# Changing a nanobody's CDRs against a HicB family antitoxin

The target is a toxin-antitoxin system HicB family antitoxin from Parasutterella: MTVNMLRYKGYEGSVDCDFSDNLLTGRVLGVRCGLVYEAQTLIELQKAFHQTVDDYLAYCKNENISPEKPFSGNLNIRLGSERHQALAAYARKHGIKINDVIRSAIDRFVQE

The starting binder is a 112-residue nanobody: EVQLVESGGGLVQAGGSLRLSCVASGITLSIFSLAWYRQPPGNERDWVATIGLSYTNYADSVKGRFTVSRDNAKNTLYLQMNSLEPEDTATYYCWDKSHKIWGQGTLVTVSS

Predicted structure:
């Protein structure tokens, strides 16, 4: 049985045991501002995660900031000039976008 | 130069009250990930309370007796401790997990 991400409103949160502090801890993944939550039971940890996400969203709304989304679909990669050139040539030859070639390659490699 | 400084500890009789303060200098306290911990003499450090933007969470041993709060204008975290018991005797620390900074601690002694 695979453990053990909390999920709420499209966010994921980790679950960790901190035996030195006799505590359960976690953080909201994919958000840069360091959202951390703590509790002494699993039920309370889930509540703390939910409240942490709600606090973050309320903060963003009050400050007129767009909330960060986990897994935006955007990333920066370094292909090197040779792979980049080969990729561009392939896309041009077949009349498709570079982005579509990459998406297809990823789907094939991770079998989706 | 960056530090958290706790104050307000002291000797108090059982049933009494104290208000602890934690003032940050050199940084702004985290909006989402602030906590109080305590270390009883000769024992491991225990989590006491956590405060985010709009939520609080408490260890069962202090629930209903302690209240955590913050004053962002004064860059200060507070712990109001009521109905103190001898088992509350400890050095109390504030913790900003996002900045990974502990305070130096303030001693609270509760006499019977």
């Amino acid at each position: 049985m695979t453990v053990n991400m909390l999920r709420y409103k499209g966010y994921e949160g980790s679950v960790d045991c901190d035996f030195s502090d006799n505590l359960l801890t976690g953080r909201v993944l994919g958000v840069r501002c360091g959202l951390v939550y703590e509790a002494q039971t699993l039920i309370e940890l889930q509540k703390a995660f939910h409240q942490t996400v709600d606090d973050y969203l309320a903060y963003c709304k009050n400050e007129n900031i767009s909330p960060e989304k986990p897994f935006s679909g955007n990333l920066n990669i370094r292909l090197g000039s040779e792979r980049h050139q080969a990729l561009a040539a392939y896309a041009r030859k077949h009349g498709i976008k570079i982005n579509d070639v990459i998406r297809s390659a990823i789907d094939r490699f991770v079998q989706e | 130069e960056v530090q958290l400084v706790e104050s307000g500890g002291g000797l108090v009789q059982a049933g009494g009250s104290l208000r602890l303060s934690c003032v940050a200098s050199g940084i702004t306290l985290s909006i989402f990930s602030l906590a109080w911990y305590r270390q009883p003499p000769g024992n491991e450090r225990d989590w006491v309370a956590t405060i985010g933007l709009s939520y609080t969470n408490y260890a069962d041993s202090v629930k209903g007796r302690f209240t955590v709060s913050r004053d962002n204008a004064k860059n200060t975290l507070y712990l109001q401790m009521n109905s103190l018991e001898p088992e509350d005797t400890a050095t109390y620390y504030c913790w900003d997990k996002s900045h990974k900074i502990w305070g130096q601690g303030t001693l609270v002694t509760v006499s019977s």

The site spans target strands carrying Thr25, Arg27 and Val36 to Ala39, nearby loops, and a helical face from Glu44 to Tyr59. It mixes hydrophobic side chains with acidic ones such as Glu38 and Asp55. Numbering is sequential along each chain and follows no antibody scheme. All structures and effects on binding described here are computed predictions, not laboratory measurements.

## S54K/Y55T/S98M

The first baseline is the starting design, which has no reliable pose from which to read contacts. This variant puts lysine and threonine at Ser54 and Tyr55 in CDR2, and methionine at Ser98 in CDR3. The combination is predicted to be damaging. It too lacks a dependable pose, so the cause is unclear.

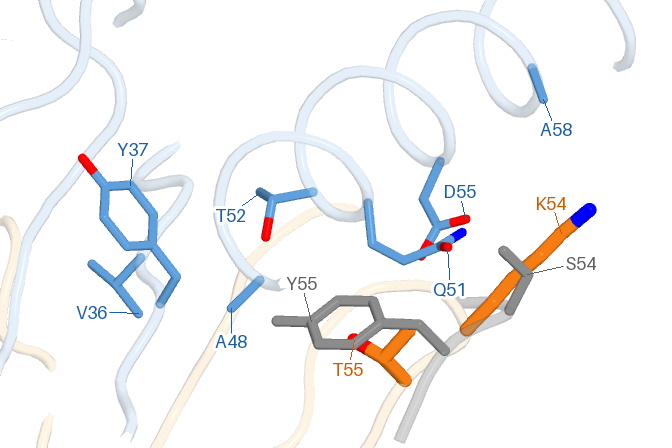
Y55T and S54K near target Tyr37, Gln51, Thr52 and Asp55, with old side chains gray, new ones orange and target residues blue. Only one of the repeated predictions is pictured each time, with dashes for its possible hydrogen bonds; the text counts only contacts that most of the models share.

## A35N/S54T/Y55I

Again from the starting design, Ala35 in CDR1 becomes asparagine, while Ser54 and Tyr55 take beta-branched side chains. The prediction deteriorates. Placement stays uncertain, and no single change can be blamed.

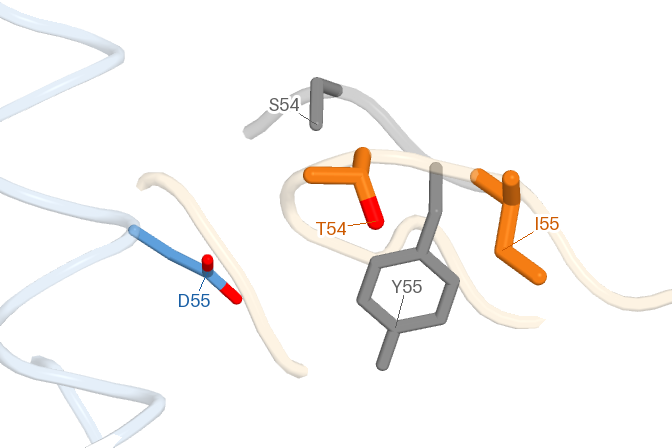
Y55I and S54T near target Asp55, with the old binder superposed on the variant's pose.

## Y55W

Binder Tyr55 alone changes, to the larger tryptophan. The modelled interface improves, and this variant becomes the baseline. There is now a defined pose, in which Trp55 lies against target Tyr37, Glu38, Ala48 and Gln51 and hydrogen-bonds to Thr52. The indole probably anchors the binder by spanning strand and helix while offering its NH to a polar partner.

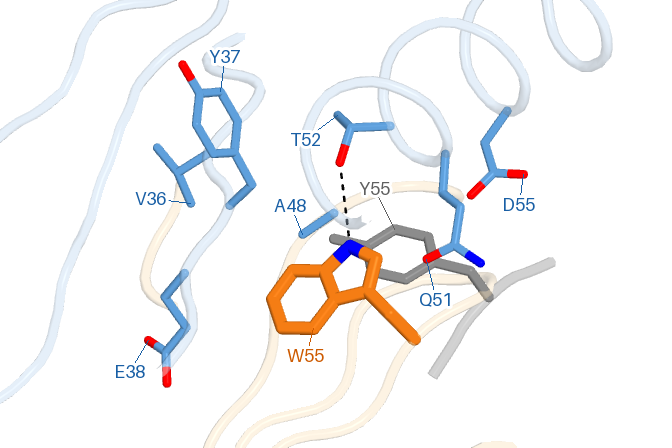
Y55W among target Tyr37, Glu38, Ala48, Gln51 and Thr52.

## S30N/S33D/N57Y

Binder Ser30 touches target Tyr59, binder Ser33 rests on target Val36 and hydrogen-bonds to its backbone, and binder Asn57 bonds to target Glu38 and contacts Gln40. Replacing them with asparagine, aspartate and tyrosine is predicted to be severely damaging. The pose is no longer defined. An added carboxylate near an acidic surface or a bulky ring at 57 could each be responsible.

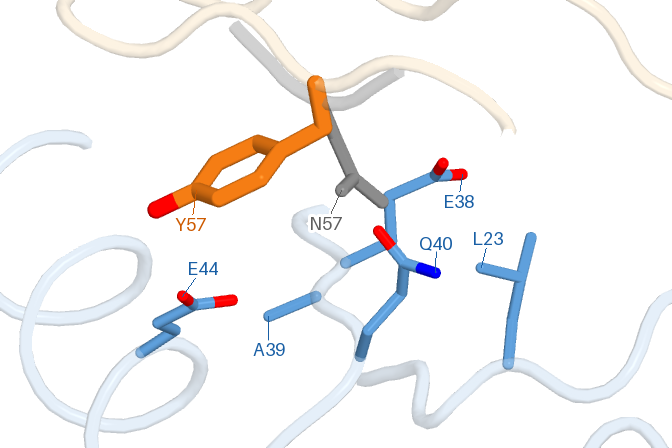
N57Y superposed on the baseline's pose, near target Glu38, Ala39, Gln40 and Glu44.

## W55V

Valine replaces binder Trp55, which bridges the target's strand and helix. The modelled interface deteriorates sharply, leaving no reliable placement. Valine is presumably too short to cover that surface, and its side chain cannot bond to target Thr52.

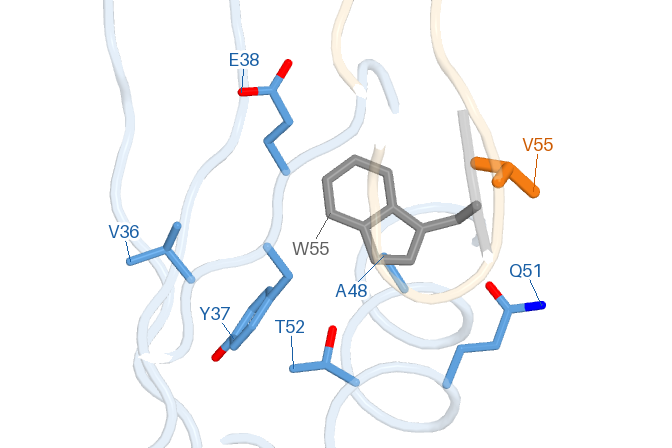
W55V superposed on the baseline's pose, beside target Tyr37, Ala48, Gln51 and Thr52.

## K97E

Lys97 in CDR3 lies against target Val36 and Glu38, forming a salt bridge with the latter. Reversing its charge is predicted to do great damage, and the pose becomes uncertain. The likely reason is that an attraction to Glu38 turns into repulsion between two carboxylates.

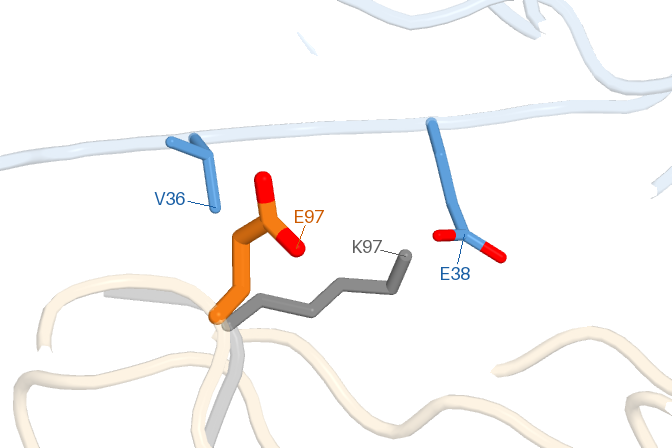
K97E superposed on the baseline's pose, next to target Val36 and Glu38.

## K100G

Lys100 in CDR3, which has no consistent contact with the target, becomes glycine. The modelled interface improves greatly, and the baseline now carries Y55W/K100G.

Gly100 makes no lasting contact either, but the interface shifts elsewhere. Binder Asn57 gains a hydrogen bond to the backbone of target Glu38 and packing against Ala39, and the backbone of binder Asp60 bonds to target Gln40. Binder Ser30 leaves target Tyr59, and Trp55 leaves target Glu38. The effect appears indirect, and the contacts do not reveal how it arises.

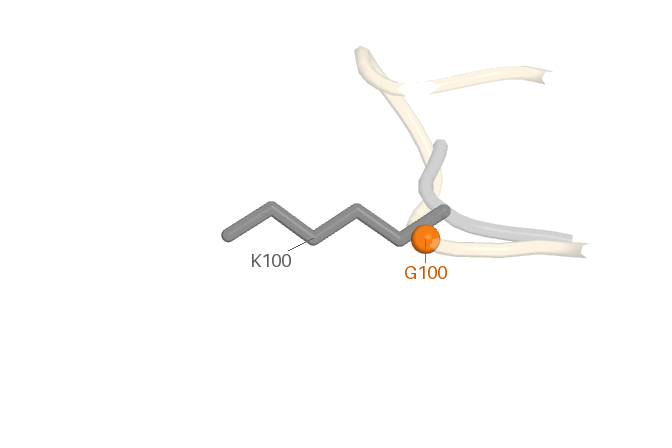
K100G, with no target residue close enough to be drawn.

## S54R

Arginine replaces binder Ser54, which touches target Gln51 and hydrogen-bonds to Asp55 through both backbone and hydroxyl. The change is predicted to be strongly damaging. Arg54 keeps the backbone bond and leans on Asp55, but the side-chain bond is gone. Despite some new contacts elsewhere, binder Ile31 loses target Leu35 and Tyr56, and binder Thr50 loses its packing on target Glu38. A short hydroxyl seems to suit this spot better than a long, complementary charge.

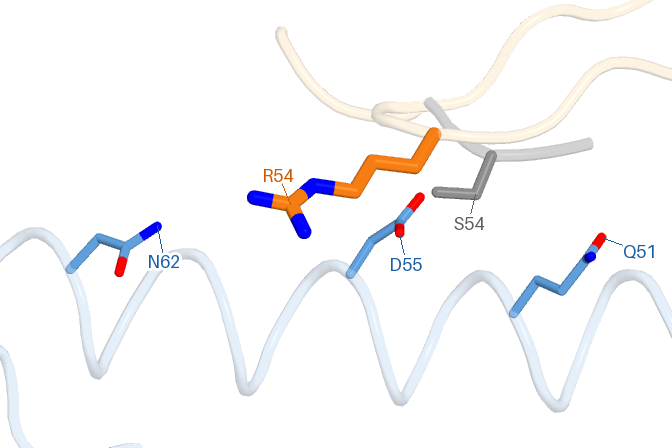
S54R beside target Gln51, Asp55 and Asn62.

## S98G

Binder Ser98 hydrogen-bonds to the backbone of target Gly34, and glycine removes its side chain. This is predicted to be tolerated, with no clear gain, so the baseline stands. Gly98 only grazes target Arg27, Gly34 and Val36, suggesting that the serine's bond contributes little.

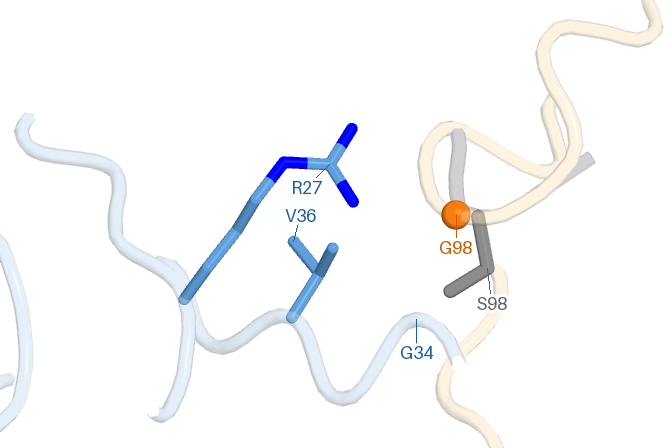
S98G near target Arg27, Gly34 and Val36.

## W55F

Binder Trp55, now against target Tyr37, Ala48 and Gln51 and bonded to Thr52, becomes phenylalanine. A large deterioration of the modelled interface follows. Phe55 contacts just Gln51 and Thr52, without a hydrogen bond. Binder Ile31 also loses target Tyr56, and binder Lys97 loses its bonds to target Thr25 and Glu38. Aromatic character alone is apparently insufficient.

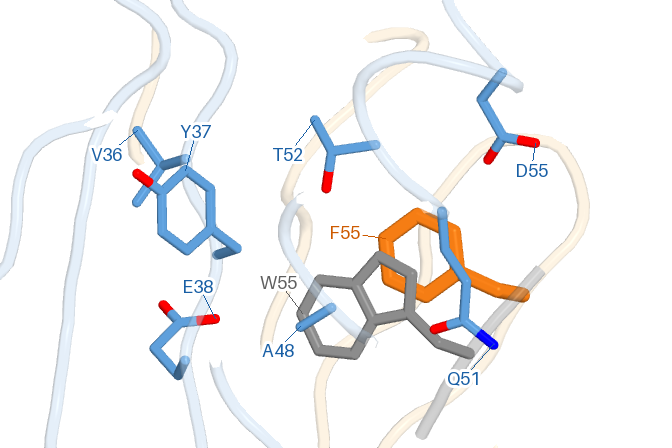
W55F among target Tyr37, Ala48, Gln51 and Thr52.

## W55R

Arginine takes the place of the same bridging tryptophan. The predicted damage is severe, and the binder cannot be placed with confidence. Arginine has length and hydrogen-bond donors, but probably cannot stand in for a broad, rigid ring system.

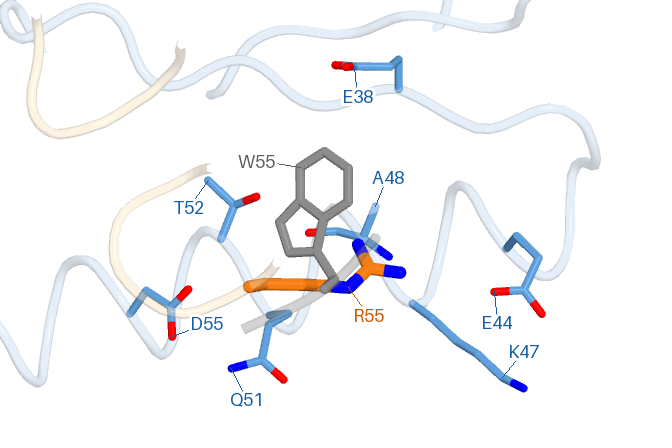
W55R near target Glu38, Glu44, Ala48, Gln51 and Thr52.

## F32L/T56S/S98N

Leucine replaces binder Phe32, which rests on target Cys33 and Leu35. Serine replaces binder Thr56, which has no regular partner, and asparagine replaces Ser98, bonded to the backbone of target Gly34. Together they are predicted to be advantageous, and all three join the baseline.

Asn98 hydrogen-bonds to target Arg27 and sits against Gly34, whereas Leu32 only brushes the target and Ser56 stays unengaged. Binder Lys97 now packs against target Thr25, giving up its hydrogen bond there and its salt bridge to Glu38, so that bridge looks dispensable. The bond to Arg27 is a plausible source of the gain, but no variant isolates it.

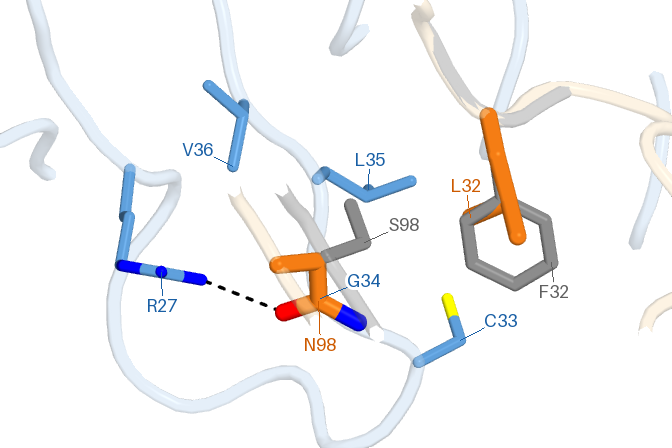
S98N and F32L with target Arg27, Cys33, Gly34 and Leu35.

## S33Y/A35H/N57W

Binder Ser33 and Asn57 bond to the backbone of target Val36 and Glu38 respectively, and binder Ala35 just reaches Glu38. All three receive larger, ring-bearing side chains. The modelled interface deteriorates badly and the pose is unresolved. Crowding against the strand is a reasonable guess, though the changes cannot be separated.

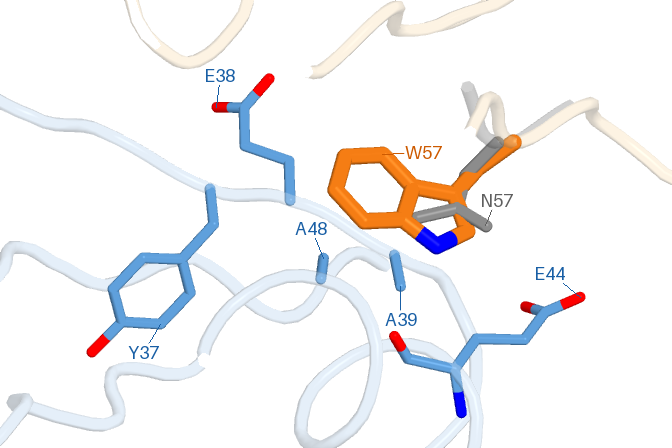
N57W superposed on the baseline's pose, near target Tyr37, Glu38, Ala39 and Glu44.

## G100K

Binder Gly100, still without a steady partner, reverts to lysine. The modelled interface is about as good as before, and the baseline keeps glycine. Lys100 makes no persistent contact, although the backbone of binder Trp47 gains a bond to target Asp21. Glycine's earlier benefit thus seems to depend on the surrounding sequence.

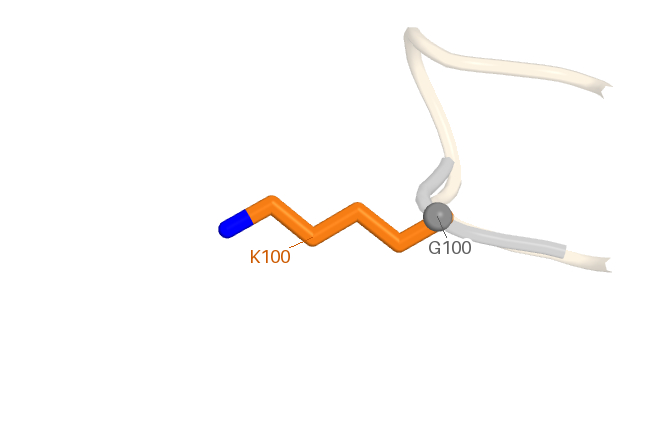
G100K, with no target residue within drawing distance.

## S54Y

Tyrosine replaces binder Ser54, which is doubly hydrogen-bonded to target Asp55. This is predicted to be highly damaging, with no trustworthy pose. As with arginine, a large side chain probably disrupts the close approach to the helix.

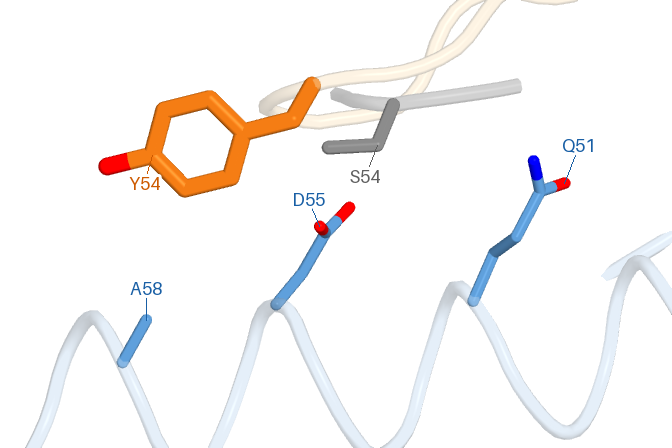
S54Y near target Gln51, Asp55 and Ala58.

## S33G

Binder Ser33 becomes glycine, removing the hydroxyl that bonds to the backbone of target Val36. The modelled interface deteriorates steeply and loses its defined pose. Since no bulk is added, the hydrogen bond itself probably matters, though extra backbone flexibility may contribute.

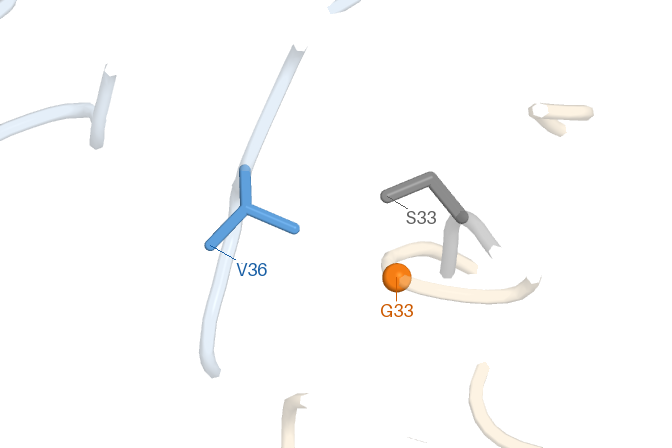
S33G beside target Val36.

## W55V on the current baseline

Valine again replaces binder Trp55, which still contacts target Tyr37, Ala48, Gln51 and Thr52. Once more the predicted damage is large and the placement uncertain. The intervening changes do not appear to relieve the dependence on the indole.

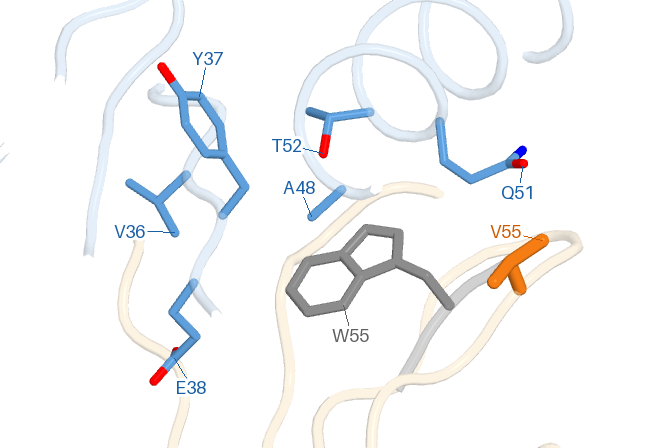
W55V among target Tyr37, Ala48, Gln51 and Thr52.

## A59N

Ala59 in CDR2, in glancing contact with target Gln40, becomes asparagine. The change is predicted to be tolerated but brings no advantage, and it is not kept. Asn59 also only skims Gln40, as might be expected at the rim of an interface.

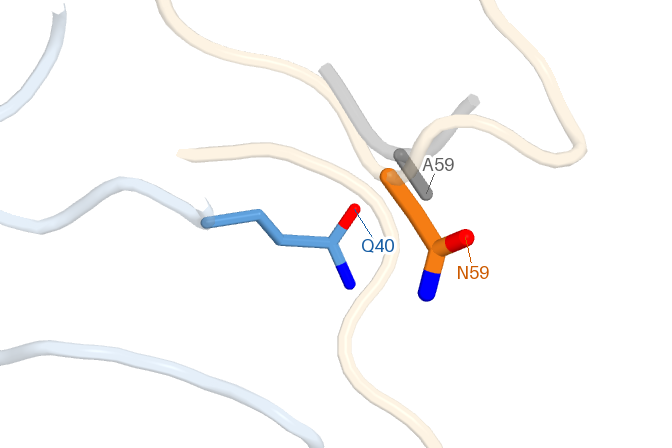
A59N next to target Gln40.

## The resulting design and what the target wants

The best design carries F32L/Y55W/T56S/S98N/K100G, and its interface is confidently predicted and far improved over the start: EVQLVESGGGLVQAGGSLRLSCVASGITLSILSLAWYRQPPGNERDWVATIGLSWSNYADSVKGRFTVSRDNAKNTLYLQMNSLEPEDTATYYCWDKNHGIWGQGTLVTVSS

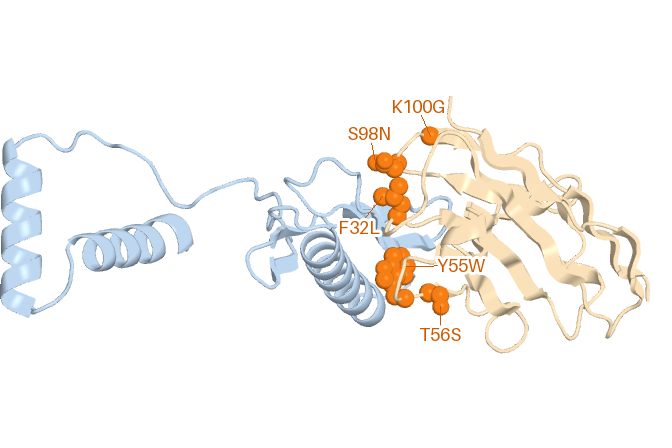
The whole final complex, with the target pale blue, the binder pale orange and side chains that differ from the start as orange spheres.

The predictions favor tryptophan at binder position 55, reaching from target Tyr37 to the helix and bonding to Thr52. Tyrosine, phenylalanine, valine and arginine all do worse there. They also favor two small hydroxyls on the binder, Ser54 for target Asp55 and Ser33 for the backbone of target Val36. Binder Asn57 and Asn98 add bonds to the target's Glu38 backbone and to Arg27, though neither asparagine is tested alone.

Other modelled contacts come from positions that are never varied. Binder Ile31 lies against target Leu35, Asp55, Tyr56 and Tyr59, and binder Thr50 bonds to target Glu38. In the binder's framework, Tyr37 bonds to target Asp21, Trp47 covers target Asp21, Leu23 and Gln40, and Lys63 forms a salt bridge with target Glu44.

The predictions disfavor bulk at binder position 54, glycine at 33, glutamate in place of Lys97, and combinations that enlarge both 33 and 57. Positions 59, 98 and, in the final sequence, 100 appear more forgiving.